The target is an acetyltransferase, ribosomal protein N-acetylase.

Target sequence: MREKEFHGAASPAPRQTTRLRLRIPQPADIHFLAELFSRPELVAHRPVPRPDSPEESAARLARDIKHWKEHGFGRWAVETEGALIGFGGVTISRDFDGLNLSYHLQPESWGRGYATELVRESLAFAFDDLHVDREIGLVRSANAASKQVLEKCGFRFEREVMLHDAPTNLYAIDERRI

Starting minibinder sequence: MSEKLKRLMEKLTEIWKEKGADSEEFEEKVEEIKKKLDGPEEEKIFKSNVNFFRNYPKYAKGKYPSDY

Co-folded model of the target and the binder:
């Protein structure tokens, strides 16, 4: 019996948008990711707004790498002009119907339309490449910026859910649309 | 991270994928890279990366706050 390949193929070519390069996260991204989630601005909307520990950041990166290995897709490392600015993309949701979309970009990159650009590419990838029929996003009520990005990209509020003992708004988009 | 360090970490990543962090090949490459580091910033970045490689199985199984 042939030994089963755990990755089936070489890493796919990075995706490119107008300004963003989207690539598979690598172990070398740990320094950037840990710094990103240590910043108060990134966690300000959490019920307990404490930055992630280095171990929590390592777990996040390791699970993103594992998701790519197991499923062939996941959150991208997001770059512009050769520099990392954050992470984001689609992942399997275990608790809710639909593919989960999430992103975290560094504060220096906010207000430039990068989040919208990333979300639109993530939707196109999910609908066109993965052939899914539903994407969701989970947004804390205090996170008005993410709400606006999702709504601009066609997501609509569906219902409030409990996530880690806090109310969270579930947004969804059920069709590849504009 | 400098272009030099990026390429060195890519080579270490390939060894990690093929042989794992507990292999002789991985440890030899770690010692080789240590000799090529320029200053405390590169040393800090490298230590963080090596720690991640060595503890990847623990981190990949670990629980943490929602990743939604």
């Amino acid at each position: 019996m042939r030994e089963k390949e755990f990755h089936g193929a070489a890493s796919p070519a990075p995706r490119q948008t107008t300004r963003l390069r989207l690539r598979i996260p690598q172990p070398a991204d740990i320094h950037f990711l840990a710094e990103l989630f240590s910043r108060p601005e990134l966690v300000a909307h959490r019920p307990v707004p404490r930055p992630d520990s280095p171990e929590e950041s390592a777990a996040r990166l390791a699970r993103d790498i594992k998701h790519w290995k197991e499923h062939g897709f996941g959150r991208w490392a997001v770059e512009t002009e050769g520099a990392l600015i954050g992470f984001g993309g689609v992942t399997i949701s275990r608790d809710f119907d639909g593919l989960n979309l999430s992103y975290h970009l560094q504060p220096e990159s906010w207000g430039r339309g990068y989040a919208t650009e990333l979300v639109r590419e993530s939707l196109a990838f999910a609908f066109d490449d993965l052939h899914v029929d539903r994407e969701i996003g989970l947004v804390r009520s205090a996170n008005a910026a993410s709400k606006q990005v999702l709504e601009k990209c066609g997501f609509r509020f569906e219902r409030e859910v409990m996530l880690h003992d806090a109310p969270t708004n579930l947004y969804a988009i059920d069709e590849r649309r504009i | 991270m400098s272009e030099k360090l990026k390429r060195l970490m890519e080579k270490l990543t390939e060894i990690w994928k093929e042989k794992g962090a507990d292999s002789e090949e991985f440890e030899e490459k770690v010692e080789e890279i240590k000799k090529k580091l320029d200053g405390p910033e590169e040393e800090k970045i490298f230590k963080s990366n090596v720690n991640f490689f060595r503890n990847y199985p623990k981190y990949a199984k670990g629980k943490y706050p929602s990743d939604y």

All structures and effects on binding described here are computed predictions, not laboratory measurements.

## Variant 1: p.Tyr59Ser

Binder Tyr59, in helix 3, rests against target Ala58. What happens with serine in its place?

Prediction: Affinity is far lower than for the starting design, which remains the current lead. The variant cannot be placed reliably on the target, suggesting that the large ring helps seat the helix.

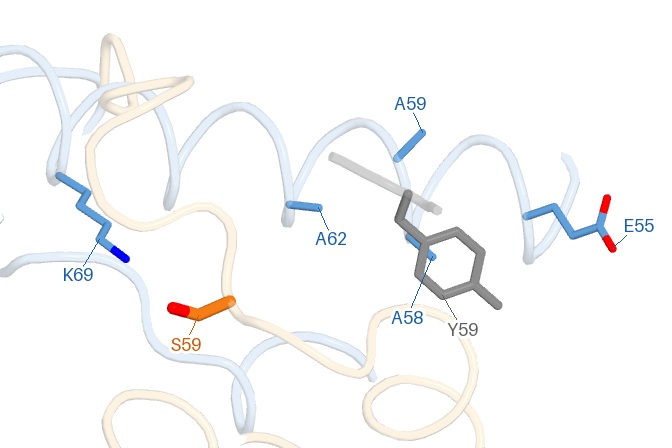
p.Tyr59Ser laid onto the earlier pose near target Glu55, Ala58 and Ala62, with the old side chain gray, the new orange and target residues blue. These views use one predicted model apiece and draw its polar contacts as dashes; a bond that most other predictions lack is treated as absent in the text.

## Variant 2: p.Lys17Glu

Binder Lys17, in helix 1, makes no consistent contact with the target. Does reversing its charge matter?

Prediction: The edit is beneficial, and this variant becomes the current lead. Glu17 makes no lasting contact either, so direct interactions do not explain the gain.

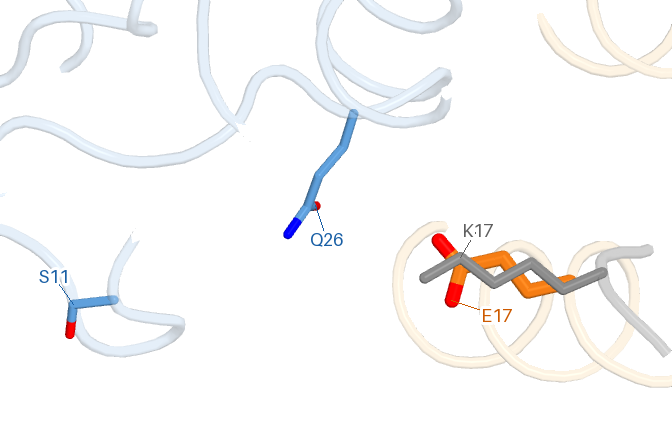
p.Lys17Glu with target Ser11 and Gln26.

## Variant 3: p.Met9Gln

Binder Met9, in helix 1, lies against target Ala28. How does polar glutamine fare here?

Prediction: Affinity increases, and the edit is kept. Gln9 still meets target Ala28, while binder Asn49 gains a hydrogen bond to the backbone of target Pro27. The benefit may come from a subtle reseating of the binder.

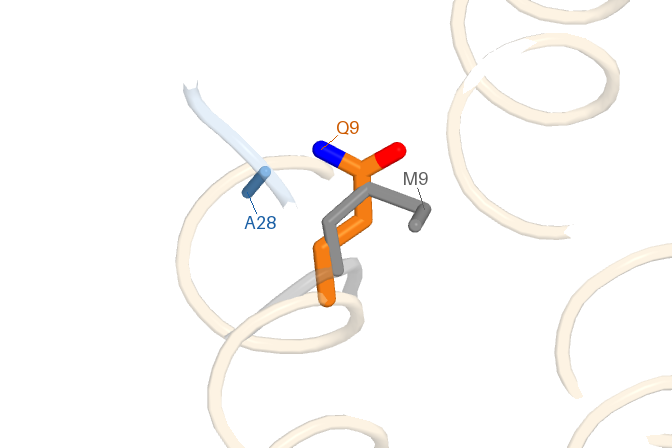
p.Met9Gln beside target Ala28.

## Variant 4: p.Gly62Met

Gly62, in the binder's terminal loop, only grazes target Arg63. What does adding a long side chain do?

Prediction: The edit is neutral, and the current lead stands. Met62 leans on target Ala59, and its backbone hydrogen-bonds to target Arg63. Losing glycine's flexibility may offset these contacts.

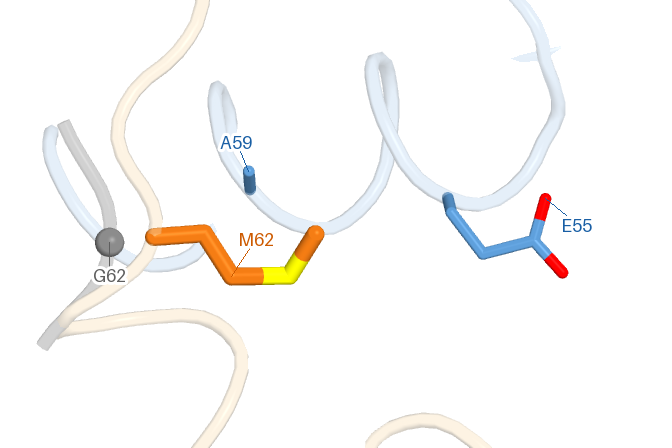
p.Gly62Met with target Glu55 and Ala59.

## Variant 5: p.Lys58Ser

Binder Lys58, in helix 3, has no regular partner on the target. What follows from shortening it to serine?

Prediction: The complex is strongly destabilized, so Lys58 stays. No dependable binding arrangement emerges, and contacts offer no explanation. Lysine may support the helix better, or attract target Glu55 from a distance.

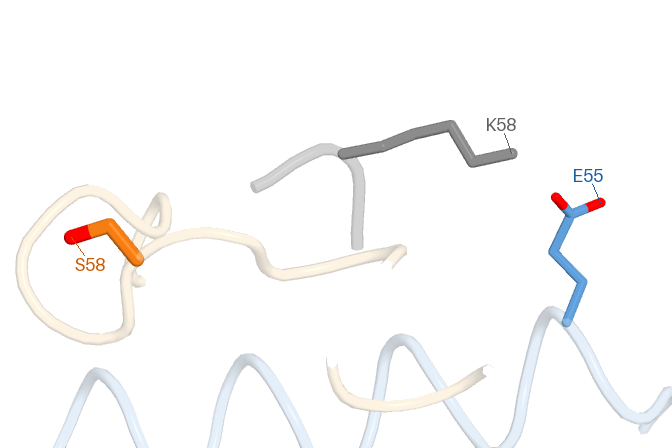
p.Lys58Ser laid onto the earlier pose, with target Glu55.

## Variant 6: p.Asp67Met

In the current lead, binder loop residue Asp67 just brushes target Asn100. What if it becomes hydrophobic methionine?

Prediction: Affinity decreases, and the edit is dropped. Met67 makes only faint contact with target Ser102 and His104. Negative charge probably suits this region better: in the starting design, Asp67 forms a salt bridge with target Arg63.

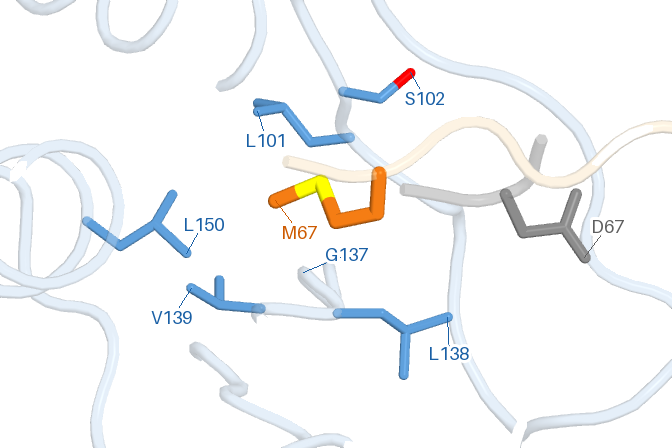
p.Asp67Met with the old binder laid onto the new pose, near target Leu101, Ser102 and Leu138.

## Variant 7: p.Ser66Asn

Binder Ser66, in the loop, hydrogen-bonds to target Arg60. How does asparagine compare?

Prediction: Affinity is about the same, and Ser66 is retained. Asn66 merely skims target Arg60 and His164. Meanwhile, binder Asp67 gains a salt bridge with target Arg75, and binder Tyr68 gains a hydrogen bond to target Ser93 and contact with target Phe96. These may balance the lost bond.

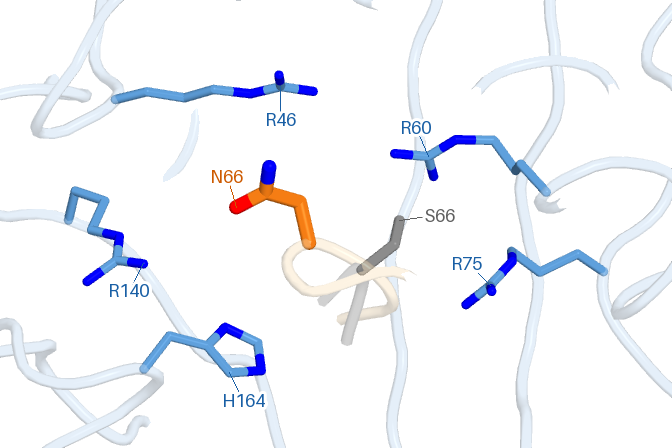
p.Ser66Asn among target Arg60, Arg75 and His164.

## Variant 8: p.Lys6Asn/p.Phe52Trp

Binder Lys6, in helix 1, has no stable target contact, whereas Phe52, in helix 3, nestles among target Pro27, Ile30, Ala58, Leu61, Ala62 and Ile65. What do asparagine and tryptophan do in their places?

Prediction: The pair is deleterious and is set aside. Asn6 remains unengaged. Trp52 keeps the same neighbours and hydrogen-bonds to the backbone of target Ala58, but binder Asn49 loses its bond to target Pro27, and binder Tyr56 leaves target Ile65. The bigger ring may crowd the site, though neither edit is tested alone.

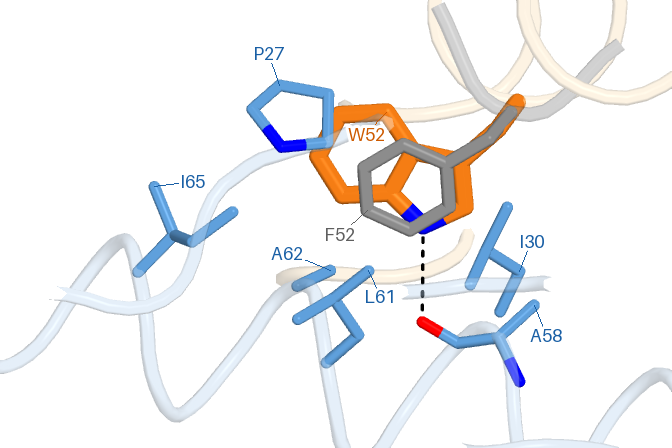
p.Phe52Trp among target Pro27, Ile30, Ala58, Leu61, Ala62 and Ile65.

## Variant 9: p.Ala60Trp

Binder Ala60, in helix 3, lightly touches target Ala62, Arg63 and Lys66. What is the effect of a much larger residue?

Prediction: Affinity falls sharply, so Ala60 stays. Trp60 manages only a glancing contact with target Arg63, and the bond from binder Asn49 to target Pro27 disappears. There is probably too little room for tryptophan without displacing the binder.

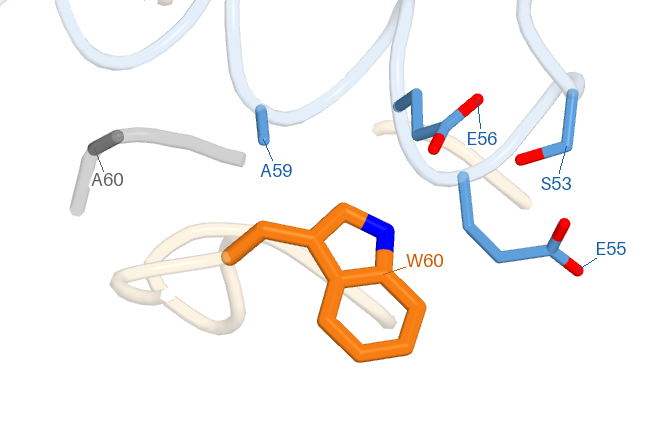
p.Ala60Trp with the old binder laid onto the new pose, near target Glu55, Glu56 and Ala59.

## Variant 10: p.Gly62Met/p.Tyr64Pro

In the binder's loop, Gly62 grazes target Arg63 and Tyr64 sits against target Ala59. How do methionine and proline fare together?

Prediction: They stabilize the complex, and both enter the current lead. Met62 contacts target Glu55 and Ala59, while Pro64 fits against target Ala59, Arg60 and Arg63. Binder Pro65 trades target His164 for Asp52 and Glu56, and its backbone hydrogen-bonds to target Arg60. Since p.Gly62Met alone is predicted to be neutral, replacing Tyr64 seems important, perhaps by letting the loop lie closer, with or without help from Met62.

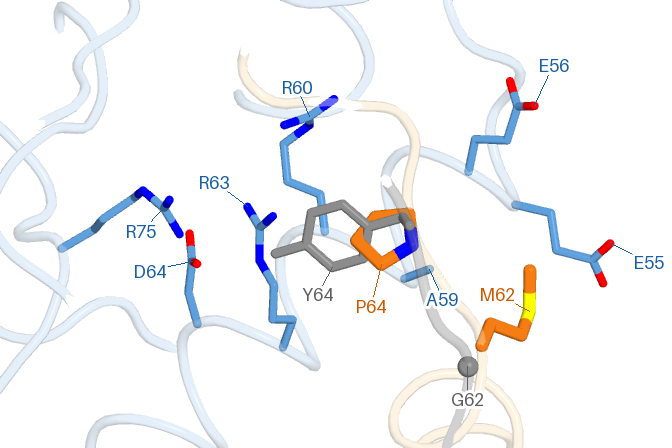
p.Gly62Met/p.Tyr64Pro with target Glu55, Ala59, Arg60 and Arg63.

## Variant 11: p.Gln9Lys/p.Tyr68Asp

Binder Gln9 touches target Ala28. At the binder's tip, Tyr68 hydrogen-bonds to target Asn100 and lies against it, Leu138 and Leu163. What if both positions become charged?

Prediction: Affinity is much lower, and neither edit is kept. Lys9 loses its contact, and Asp68 meets target His45 instead. Binder Asn49 and Ser66 lose hydrogen bonds to target Pro27 and Arg60, respectively, and binder Tyr59 parts from target Glu55. Aspartate probably suits the leucines poorly, but either edit could contribute.

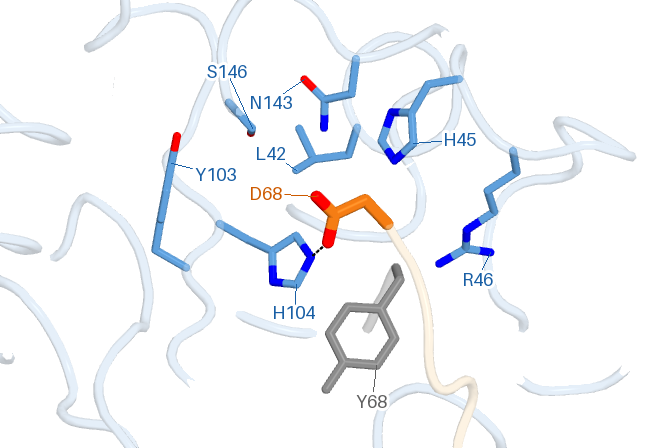
p.Tyr68Asp near target His45, Arg46 and His104.

## Variant 12: p.Ser48Met/p.Phe53Leu

In binder helix 3, Ser48 scarcely reaches target Ile30 and His31, and Phe53 rests on target Pro27. What comes of methionine and leucine here?

Prediction: Affinity is higher, making this variant the current lead. Met48 settles against target Ile30 and His31, and Leu53 maintains contact with target Pro27, although binder Asn49 loses its hydrogen bond there. Fuller hydrophobic packing is a plausible cause, but the edits' contributions cannot be separated.

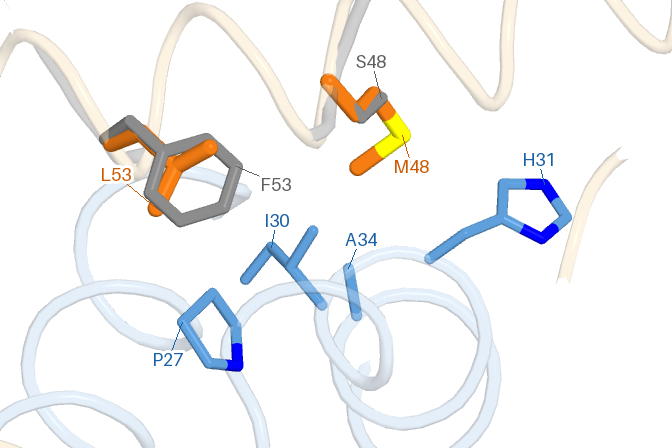
p.Ser48Met/p.Phe53Leu with target Pro27, Ile30, His31 and Ala34.

## Variant 13: p.Tyr59Arg

Binder Tyr59 now lies against target Glu55 and Ala58. How does positively charged arginine compare?

Prediction: The edit destabilizes the complex, so tyrosine stays. Arg59 touches the same residues but forms no salt bridge with target Glu55. Together with the serine variant, this suggests a preference for a broad aromatic surface.

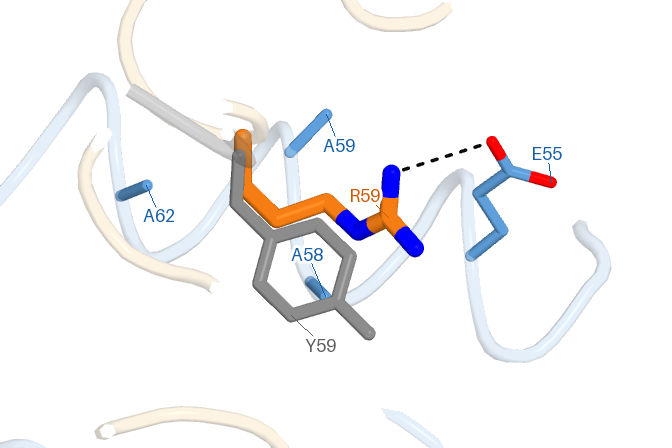
p.Tyr59Arg beside target Glu55 and Ala58.

## Variant 14: p.Pro64Ala

Binder Pro64 contacts target Ala59, Arg60 and Arg63. What changes with more flexible alanine?

Prediction: Affinity is essentially unchanged, and the current lead keeps proline. Ala64 has the same partners. Binder Pro65 now rests on target Arg60 and moves its backbone hydrogen bond to target Arg63, while binder Tyr68 loses its bond to target Asn100. Compactness may matter more than rigidity at position 64.

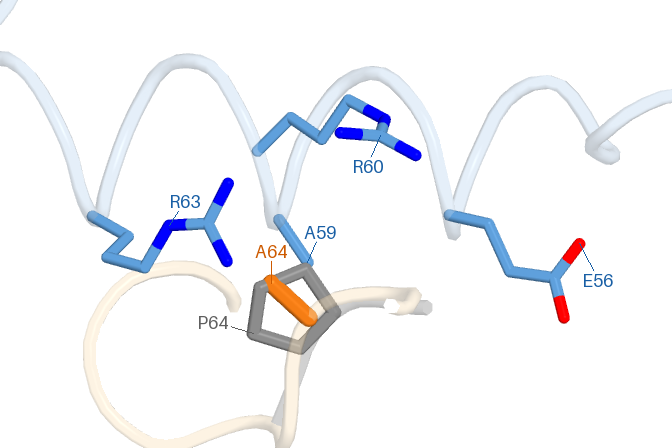
p.Pro64Ala with target Ala59, Arg60 and Arg63.

## Variant 15: p.Ile45Gln

Binder Ile45, in helix 3, leans on target His31. What does a polar replacement do?

Prediction: The edit is neutral and is not carried forward. Gln45 preserves the contact, and binder Glu41 gains a hydrogen bond to target His31. This histidine appears to accept either a polar or a hydrophobic neighbour.

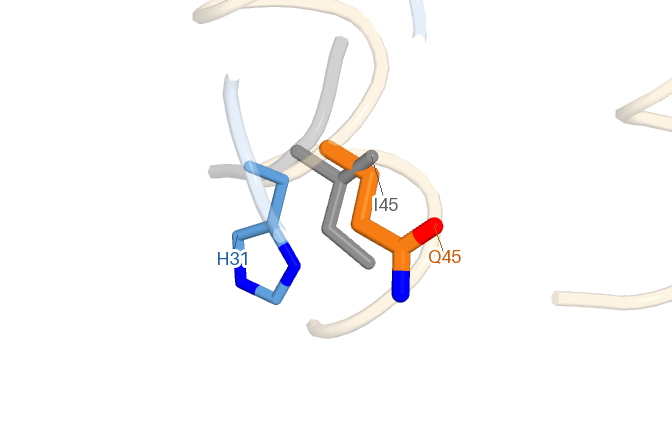
p.Ile45Gln beside target His31.

## What this target wants

The best design is variant 12, carrying p.Met9Gln/p.Lys17Glu/p.Ser48Met/p.Phe53Leu/p.Gly62Met/p.Tyr64Pro. Its predicted affinity is far higher than the starting design's.

Final sequence: MSEKLKRLQEKLTEIWEEKGADSEEFEEKVEEIKKKLDGPEEEKIFKMNVNFLRNYPKYAKMKPPSDY

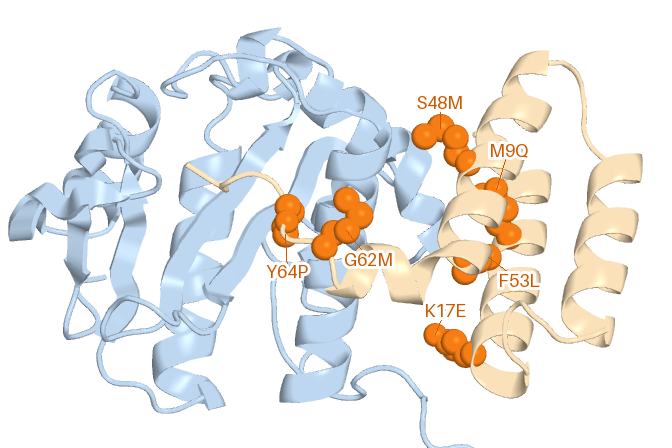
The final complex, with the target pale blue, the binder pale orange and side chains that differ from the start as orange spheres.

The predictions favor a hydrophobic face on binder helix 3. Phe52 sits at its centre, spanning target Pro27, Ile30 and the helix from Ala58 to Ile65. Binder Met48, Leu53 and Tyr56 surround it, with aromatic Tyr59 and small Ala60 further along. Binder position 45 tolerates a polar residue, and helix 1 does better with Gln9 and Glu17.

In the binder's loop, they favor a compact residue at 64, alongside Met62, and an acidic one at 67, which in the final model forms salt bridges with target Arg60, Arg63 and Arg75. Binder Tyr68 supplies a ring for target Leu138 and Leu163 and a hydrogen bond to target Asn100.

The binder changes they disfavor are bulk at 60, serine or arginine at 59, methionine at 67, and the pairs p.Lys6Asn/p.Phe52Trp and p.Gln9Lys/p.Tyr68Asp. They also argue for keeping binder Lys58, even though it has no consistent contact with the target.